# Minibinder variants against ribosomal protein uL22

The target is large ribosomal subunit protein uL22 from the Parcubacteria group.

Target sequence: MKAILNNYRQAPRKVRLAADFLRGQMVVDAEAQLDALTKKASPILKKLLASAVANAVHNNKVEKAKLFIKEIAVDKGLVMKRFFPGAHGRAYPLRRKNSHIKLVLGVKE

Starting binder: PSPAEREEELLRRAARENGALVAEVWAAIREAGDLDAPEVQEVRRRNFERMVDLPRKVEAELDAIQ

In silico complex, binder last:
Amino acid sequence: MKAILNNYRQAPRKVRLAADFLRGQMVVDAEAQLDALTKKASPILKKLLASAVANAVHNNKVEKAKLFIKEIAVDKGLVMKRFFPGAHGRAYPLRRKNSHIKLVLGVKE
Amino acid sequence: PSPAEREEELLRRAARENGALVAEVWAAIREAGDLDAPEVQEVRRRNFERMVDLPRKVEAELDAIQ
């Protein structure tokens, strides 16, 4: 079961480190941990986890208590604006926009 | 070490500590063979307080780093 979320305006390092806290946890425990955090590092992960859980419960008829976080990965989105004295002009600006977060749930029988 | 290096080391250490708590839960599940076993529920309950406390400690330490 997968959920992929494109996030805007999040620092990848803080998101990645929060994701490291979640990896391997039972979903119920992970939700409780995220709810206890009052800092901004967790809100996007809360939303992503809730979406993945809703999909698993609704589409796959899996009990939430048996779900665990099998995989979570955070990549930096591509946003780059550059131009340098490279040749004459600009080749073109590259843009990195945001973090990409992949969350995969597993089921423990 | 620079502030960025101190931050990274702190977060890496915290992730290891959290991972150990997660491993305790999985070890209990493996031993009991059942998520609903009282032993598993007790480990999850005990570790919940630590799992909540650890990120709060880490956030406080991060705020102290320039």

Every structure and mutation effect described here comes from a predictive model, not from measurement.

## Contacts along the two helices

Q: In the starting binder, the first reference, Val22 lies against target Gly24 and Gln25, and Glu59 against target Lys39. What does V22H+E59Q do?

A: It is predicted to destabilize the complex. The model cannot place this variant reliably, so contacts offer no explanation.

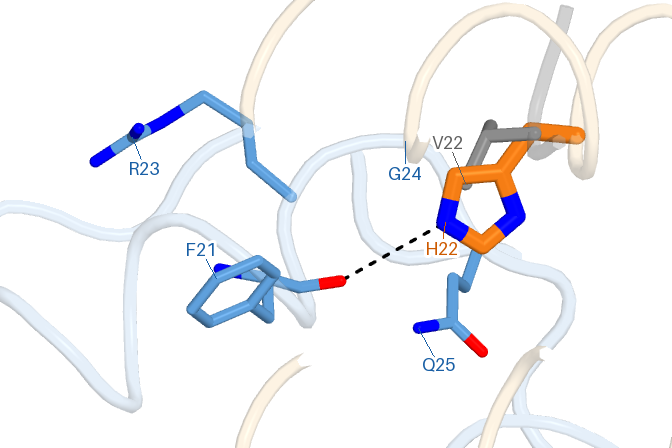
V22H near target Gly24 and Gln25, with the old side chain gray, the new one orange and target residues blue. Here and below, any dashes link polar atoms that lie close in one sampled model; the discussion ignores those that don't recur across predictions.

Q: Binder Leu11 touches target Leu17, while binder Arg44 rests on target Met26 and forms a salt bridge with Asp29. How does L11Q+R44Q fare?

A: By the model, it is less likely to bind, and its position is uncertain. Losing a nonpolar contact or a charge pair could each be costly.

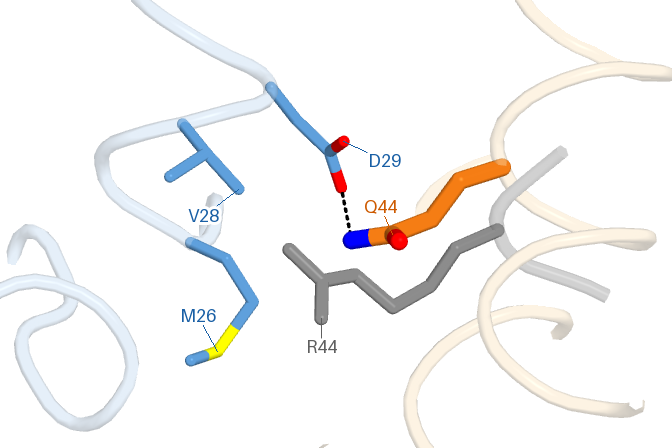
R44Q beside target Met26 and Asp29.

Q: Binder Asn18 lies against target Phe21 and hydrogen-bonds to its backbone and to target Gln33. What follows from N18Y+R44M, which also replaces the arginine paired with target Asp29?

A: The predicted destabilization is large, and no dependable arrangement emerges. Tyrosine may be too bulky here, and methionine cannot form the salt bridge.

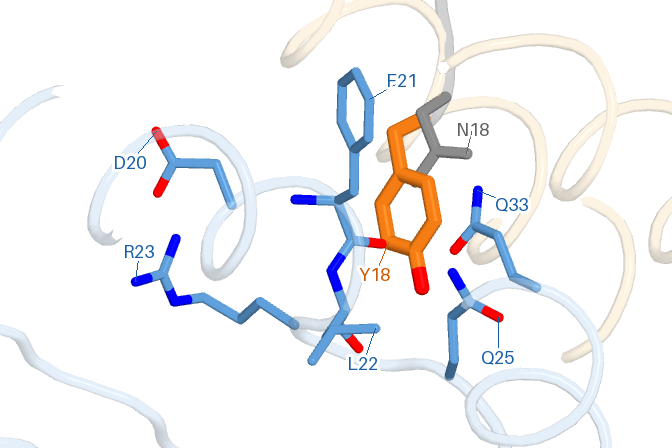
N18Y laid onto the reference pose, near target Phe21 and Gln33.

Q: N18D+I29T changes the same asparagine along with binder Ile29, which touches target Lys108. What happens?

A: The variant is far less likely to bind, by the model, and cannot be placed with confidence. Aspartate might sit poorly near a backbone carbonyl and target Asp20, though I29T could also contribute.

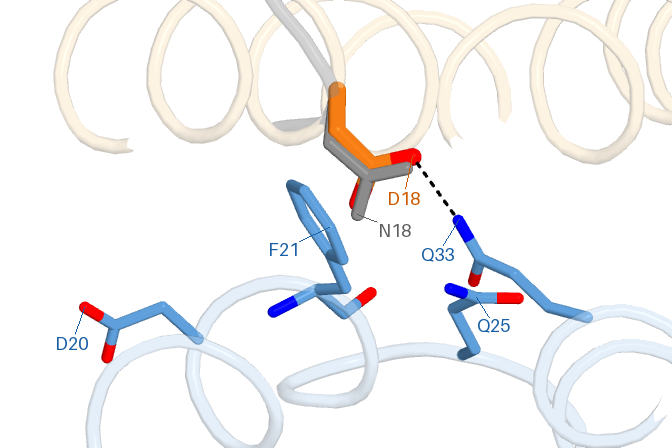
N18D near target Asp20, Phe21 and Gln33.

## Around target Phe21 and Met26

Q: Binder Ala14 touches target Phe21, and binder Ala15 only grazes target Asp20 and Phe21. What does A14T+A15L do?

A: Predicted stability is essentially unchanged, so the reference stays. Thr14 still meets Phe21, and Leu15 settles against both target residues, but the added contact brings no net gain.

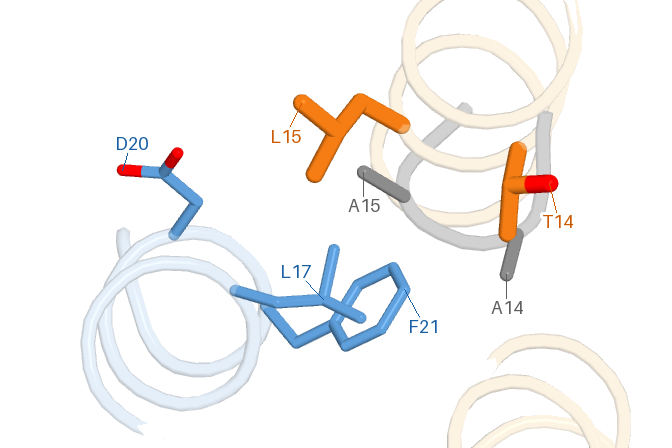
A14T+A15L beside target Leu17, Asp20 and Phe21.

Q: How does A14W+R44N fare, replacing the binder's alanine at target Phe21 and its arginine at target Met26 and Asp29?

A: It is predicted to destabilize the complex severely, and the model finds no trustworthy placement. Tryptophan may not fit where threonine does, but the arginine's charge is also gone.

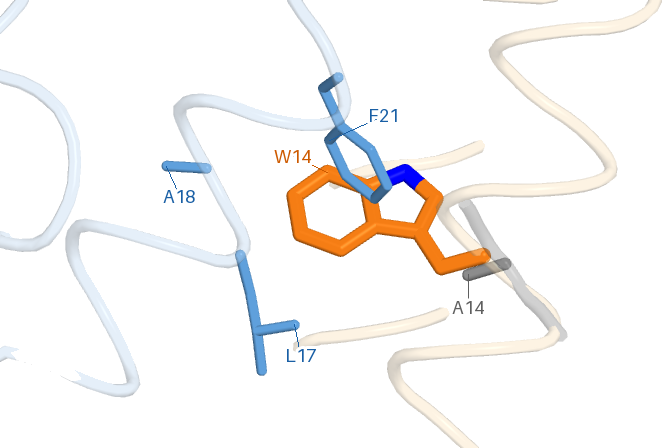
A14W laid onto the reference pose, near target Leu17, Ala18 and Phe21.

Q: Leu35, in the binder's loop, nestles among target Met26, Lys66 and Lys108, while binder Arg56 brushes target Ala36 and Leu37. What about L35F+R56Y?

A: Binding becomes less likely, by the model. The arrangement is too uncertain to show whether either new ring is at fault.

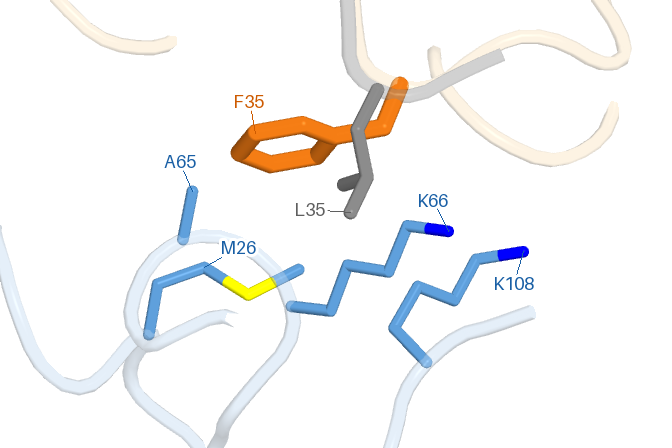
L35F near target Met26, Lys66 and Lys108.

Q: Binder Ala15 skims target Asp20 and Phe21, and binder Phe48 touches target Ala32. What does A15V+F48L do?

A: It is predicted to stabilize the complex and becomes the reference. Val15 makes firmer contact with Asp20 and Phe21, while Leu48 reaches target Asp29 as well as Ala32. A closer fit at either site could explain the gain.

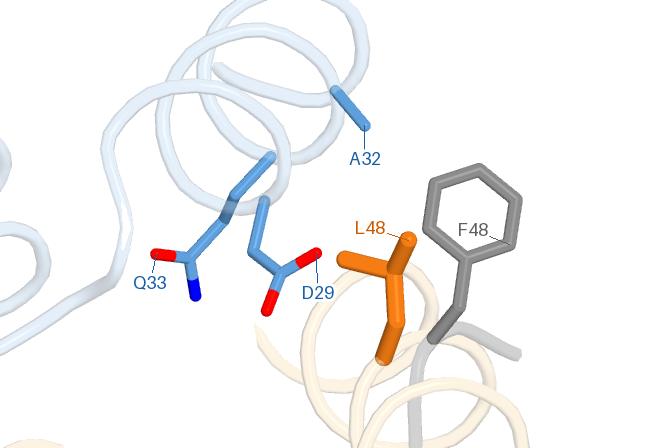
F48L beside target Asp29, Ala32 and Gln33.

Q: Binder Asn18 hydrogen-bonds to target Phe21 and Gln33, and binder Leu35 touches target Met26, Lys66 and Lys108. What follows from N18M+L35M?

A: The model rates it less likely to bind. Met18 keeps contact with Phe21 but loses the hydrogen bonds, and Met35 no longer reaches Lys66. Either loss may matter.

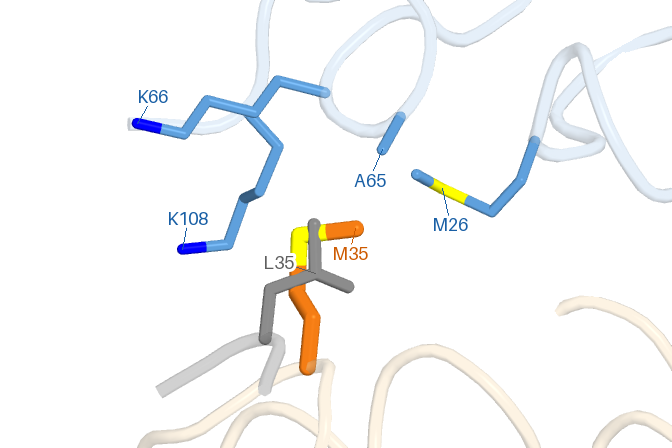
L35M near target Met26, Lys66 and Lys108.

## Helix 2 and its neighbours

Q: Binder Asp53 has no consistent target partner, and binder Pro55 touches target Phe21 and Leu37. How does D53E+P55F fare?

A: It is predicted to stabilize the complex greatly and is the new reference. Glu53 remains unengaged, while Phe55 spreads across target Leu17, Ala18, Phe21, Leu37 and Ala41. Covering this hydrophobic patch is the likely cause, and removing a proline may also help the helix, though neither mutation is tested alone. Binder Asn18 gives up its hydrogen bond to target Gln33.

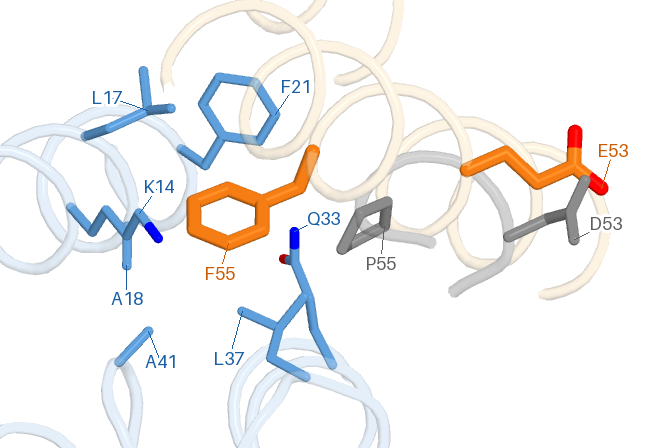
D53E+P55F, with target Leu17, Ala18, Phe21, Leu37 and Ala41.

Q: Binder Asn18 still lies against target Phe21 and bonds to its backbone, while binder Gly33 makes no lasting target contact. What does N18V+G33Y do?

A: Destabilization is predicted. Val18 touches Phe21 without the hydrogen bond, Tyr33 finds no partner, and binder Leu11 and Ala14 lose their target contacts. Valine's branching may disturb helix 1, or the loop may need its flexible glycine.

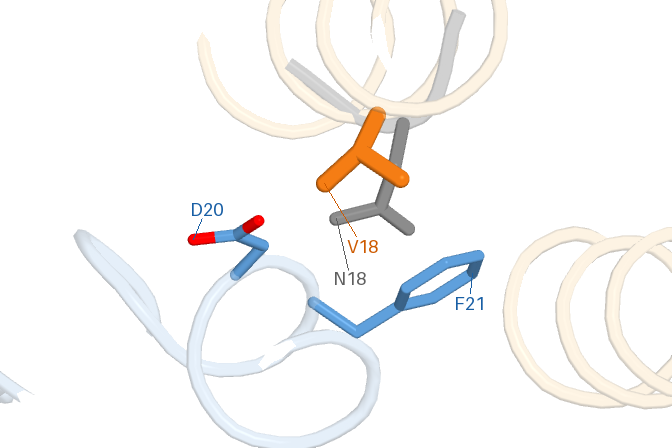
N18V beside target Asp20 and Phe21.

Q: Binder Leu11 touches target Leu17, and binder Arg44 engages target Met26 and Asp29. What happens with L11Q+R44T?

A: By the model, it is far less likely to bind. Gln11 only brushes target Asp20, and Thr44 disengages. The binder shifts, and its Trp26 leaves target Gly24 and Phe68, suggesting that one or both replaced residues help position it.

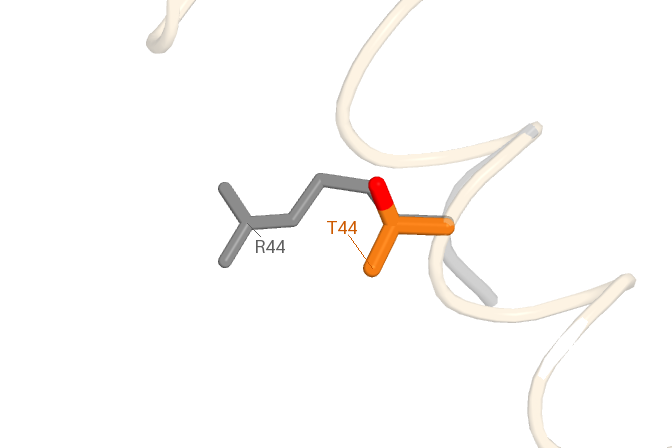
R44T with the reference binder laid onto the new pose, and no target residue close enough to draw.

Q: R44M+L48A replaces that same arginine and binder Leu48, which now touches target Gln33. How does it fare?

A: The complex is predicted to be much less stable. Met44 keeps target Met26 but loses Asp29, Ala48 still touches Gln33, and binder Leu35 slips off target Lys66 and Lys108. Nonpolar contact seems a poor substitute for the salt bridge, although shrinking Leu48 may add to the loss.

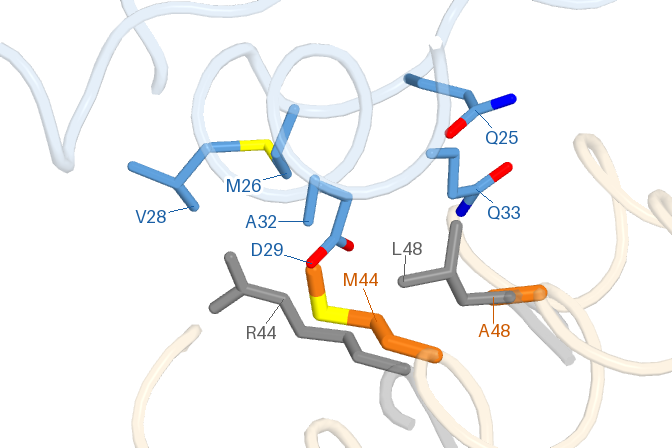
R44M+L48A near target Met26, Asp29 and Gln33.

Q: In the reference, binder Leu54 touches target Phe21, and binder Asp63 forms a salt bridge with target Lys14. What does L54Y+D63L do?

A: It is predicted to destabilize the complex strongly. Neither new residue holds onto the target, the binder moves, and its Glu8 replaces Glu7 as the partner of target Arg13. The lost charge pair or a poorly fitting tyrosine could be responsible.

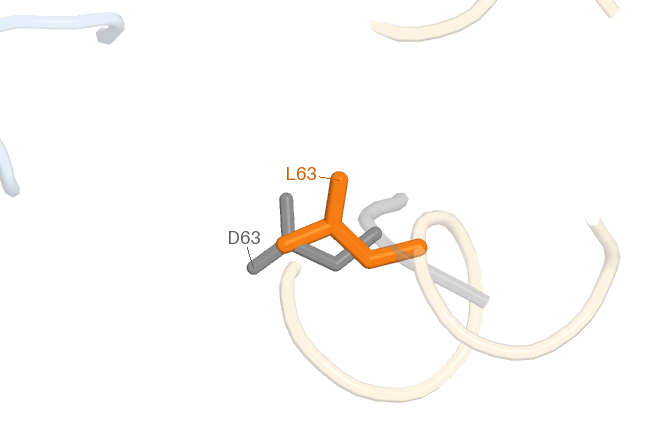
D63L with the reference binder laid onto the new pose, and no target residue within drawing distance.

## Helix 1 and the loop

Q: Binder Val15 touches target Asp20, and binder Asn18 bonds to the backbone of target Phe21. What follows from V15M+N18G?

A: The variant is about as likely to bind, by the model, and the reference stays. Gly18 makes no lasting contact, while Met15 reaches both Asp20 and Phe21 and may compensate. The hydrogen bond thus appears dispensable here, so earlier losses involving position 18 may reflect ill-fitting replacements or the accompanying mutations.

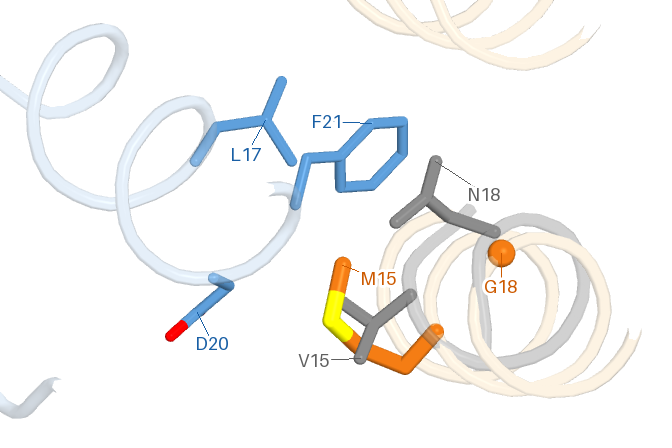
V15M+N18G beside target Asp20 and Phe21.

Q: Binder Val22 lies against target Gly24, while binder Ala60 has no regular partner. What about V22N+A60E?

A: Predicted stability falls. Asn22 gains a hydrogen bond to the Gly24 backbone and Glu60 stays unengaged, but binder Met51 loses target Gln25 and binder Glu59 loses its hydrogen bond to target Thr38. The new bond may not repay the cost of stripping water from a polar side chain.

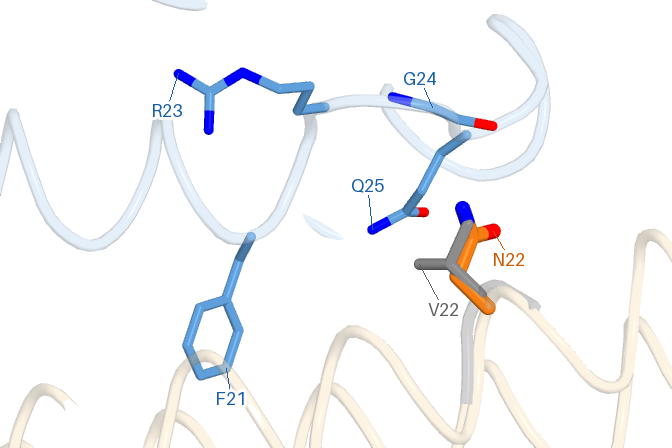
V22N near target Gly24 and Gln25.

Q: Binder Ala14 meets target Phe21, and binder Leu35 meets target Met26, Lys66 and Lys108. How does A14R+L35Y fare?

A: Binding is far less likely, by the model. Arg14 only skims Phe21, and Tyr35 retains just Lys108. Both sites may be too confined for these larger residues, consistent with the earlier tryptophan at 14 and phenylalanine at 35.

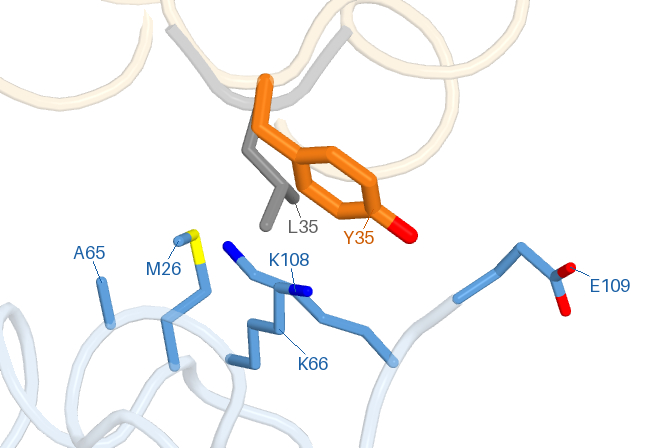
L35Y near target Met26, Lys66 and Lys108.

## The face of helix 2

Q: Binder Val15 touches target Asp20, and binder Phe55 covers the target patch around Leu17, Phe21 and Leu37. What does V15I+F55Y do?

A: Predicted stability hardly changes, and the reference is kept. Ile15 still touches Asp20. Tyr55 loses target Ala41 but keeps the rest of the patch and hydrogen-bonds to the backbone of target Lys14. The ring probably matters more than the hydroxyl.

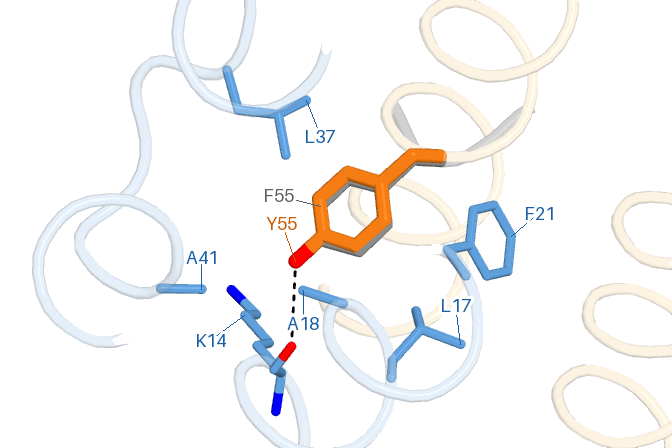
F55Y among target Lys14, Leu17, Ala18, Phe21 and Leu37.

Q: Binder Leu48 touches target Gln33, and binder Leu62 grazes target Arg13 and Leu17. What follows from L48F+L62A?

A: It is predicted to stabilize the complex and becomes the reference. Phe48 spans target Ala32, Gln33 and Ala36, while Ala62 sits against Arg13. The smaller residue may let the helix end approach more closely. An earlier gain included the reverse mutation, F48L, so the preference at 48 may depend on its surroundings, or the partner mutations may drive both gains.

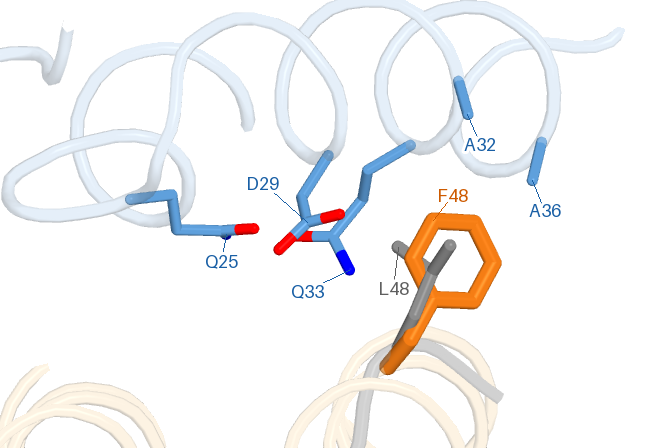
L48F beside target Ala32, Gln33 and Ala36.

## The whole interface

The best design is this last reference, A15V+D53E+P55F+L62A relative to the start. By the model, it is far more likely to bind than the starting binder, and its interface is predicted with confidence.

Final binder: PSPAEREEELLRRAVRENGALVAEVWAAIREAGDLDAPEVQEVRRRNFERMVELFRKVEAEADAIQ

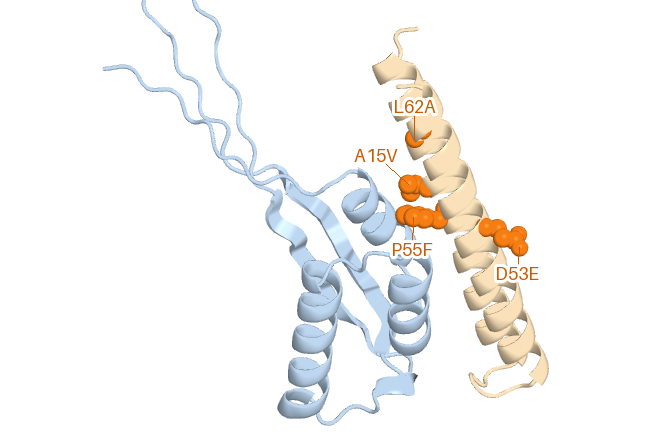
The final complex, with the target pale blue, the binder pale orange and side chains that differ from the start as orange spheres.

The predictions favor an aromatic ring at binder position 55, phenylalanine or tyrosine, covering target Leu17, Ala18, Phe21 and Leu37. Binder Leu11 and Leu54 flank this patch, with a small residue at 14 and a nonpolar one at 15. Asn18 suits the target's Phe21 backbone, though glycine is tolerated alongside Met15.

Around target Gly24 and Met26, they favor keeping binder Val22, Leu35 and the never-mutated Trp26. Binder Arg44 pairs with target Asp29, and every variant replacing it fares worse. Position 48 takes phenylalanine or leucine. Near target Arg13, the favored design has Ala62 and salt bridges from binder Glu7, Glu59 and Asp63.

The predictions argue against bulky residues at binder position 14, rings at 35, polar replacements at 11 and 22, and uncharged ones at 44 and 63. Because mutations come in pairs throughout, each single-position preference remains an inference.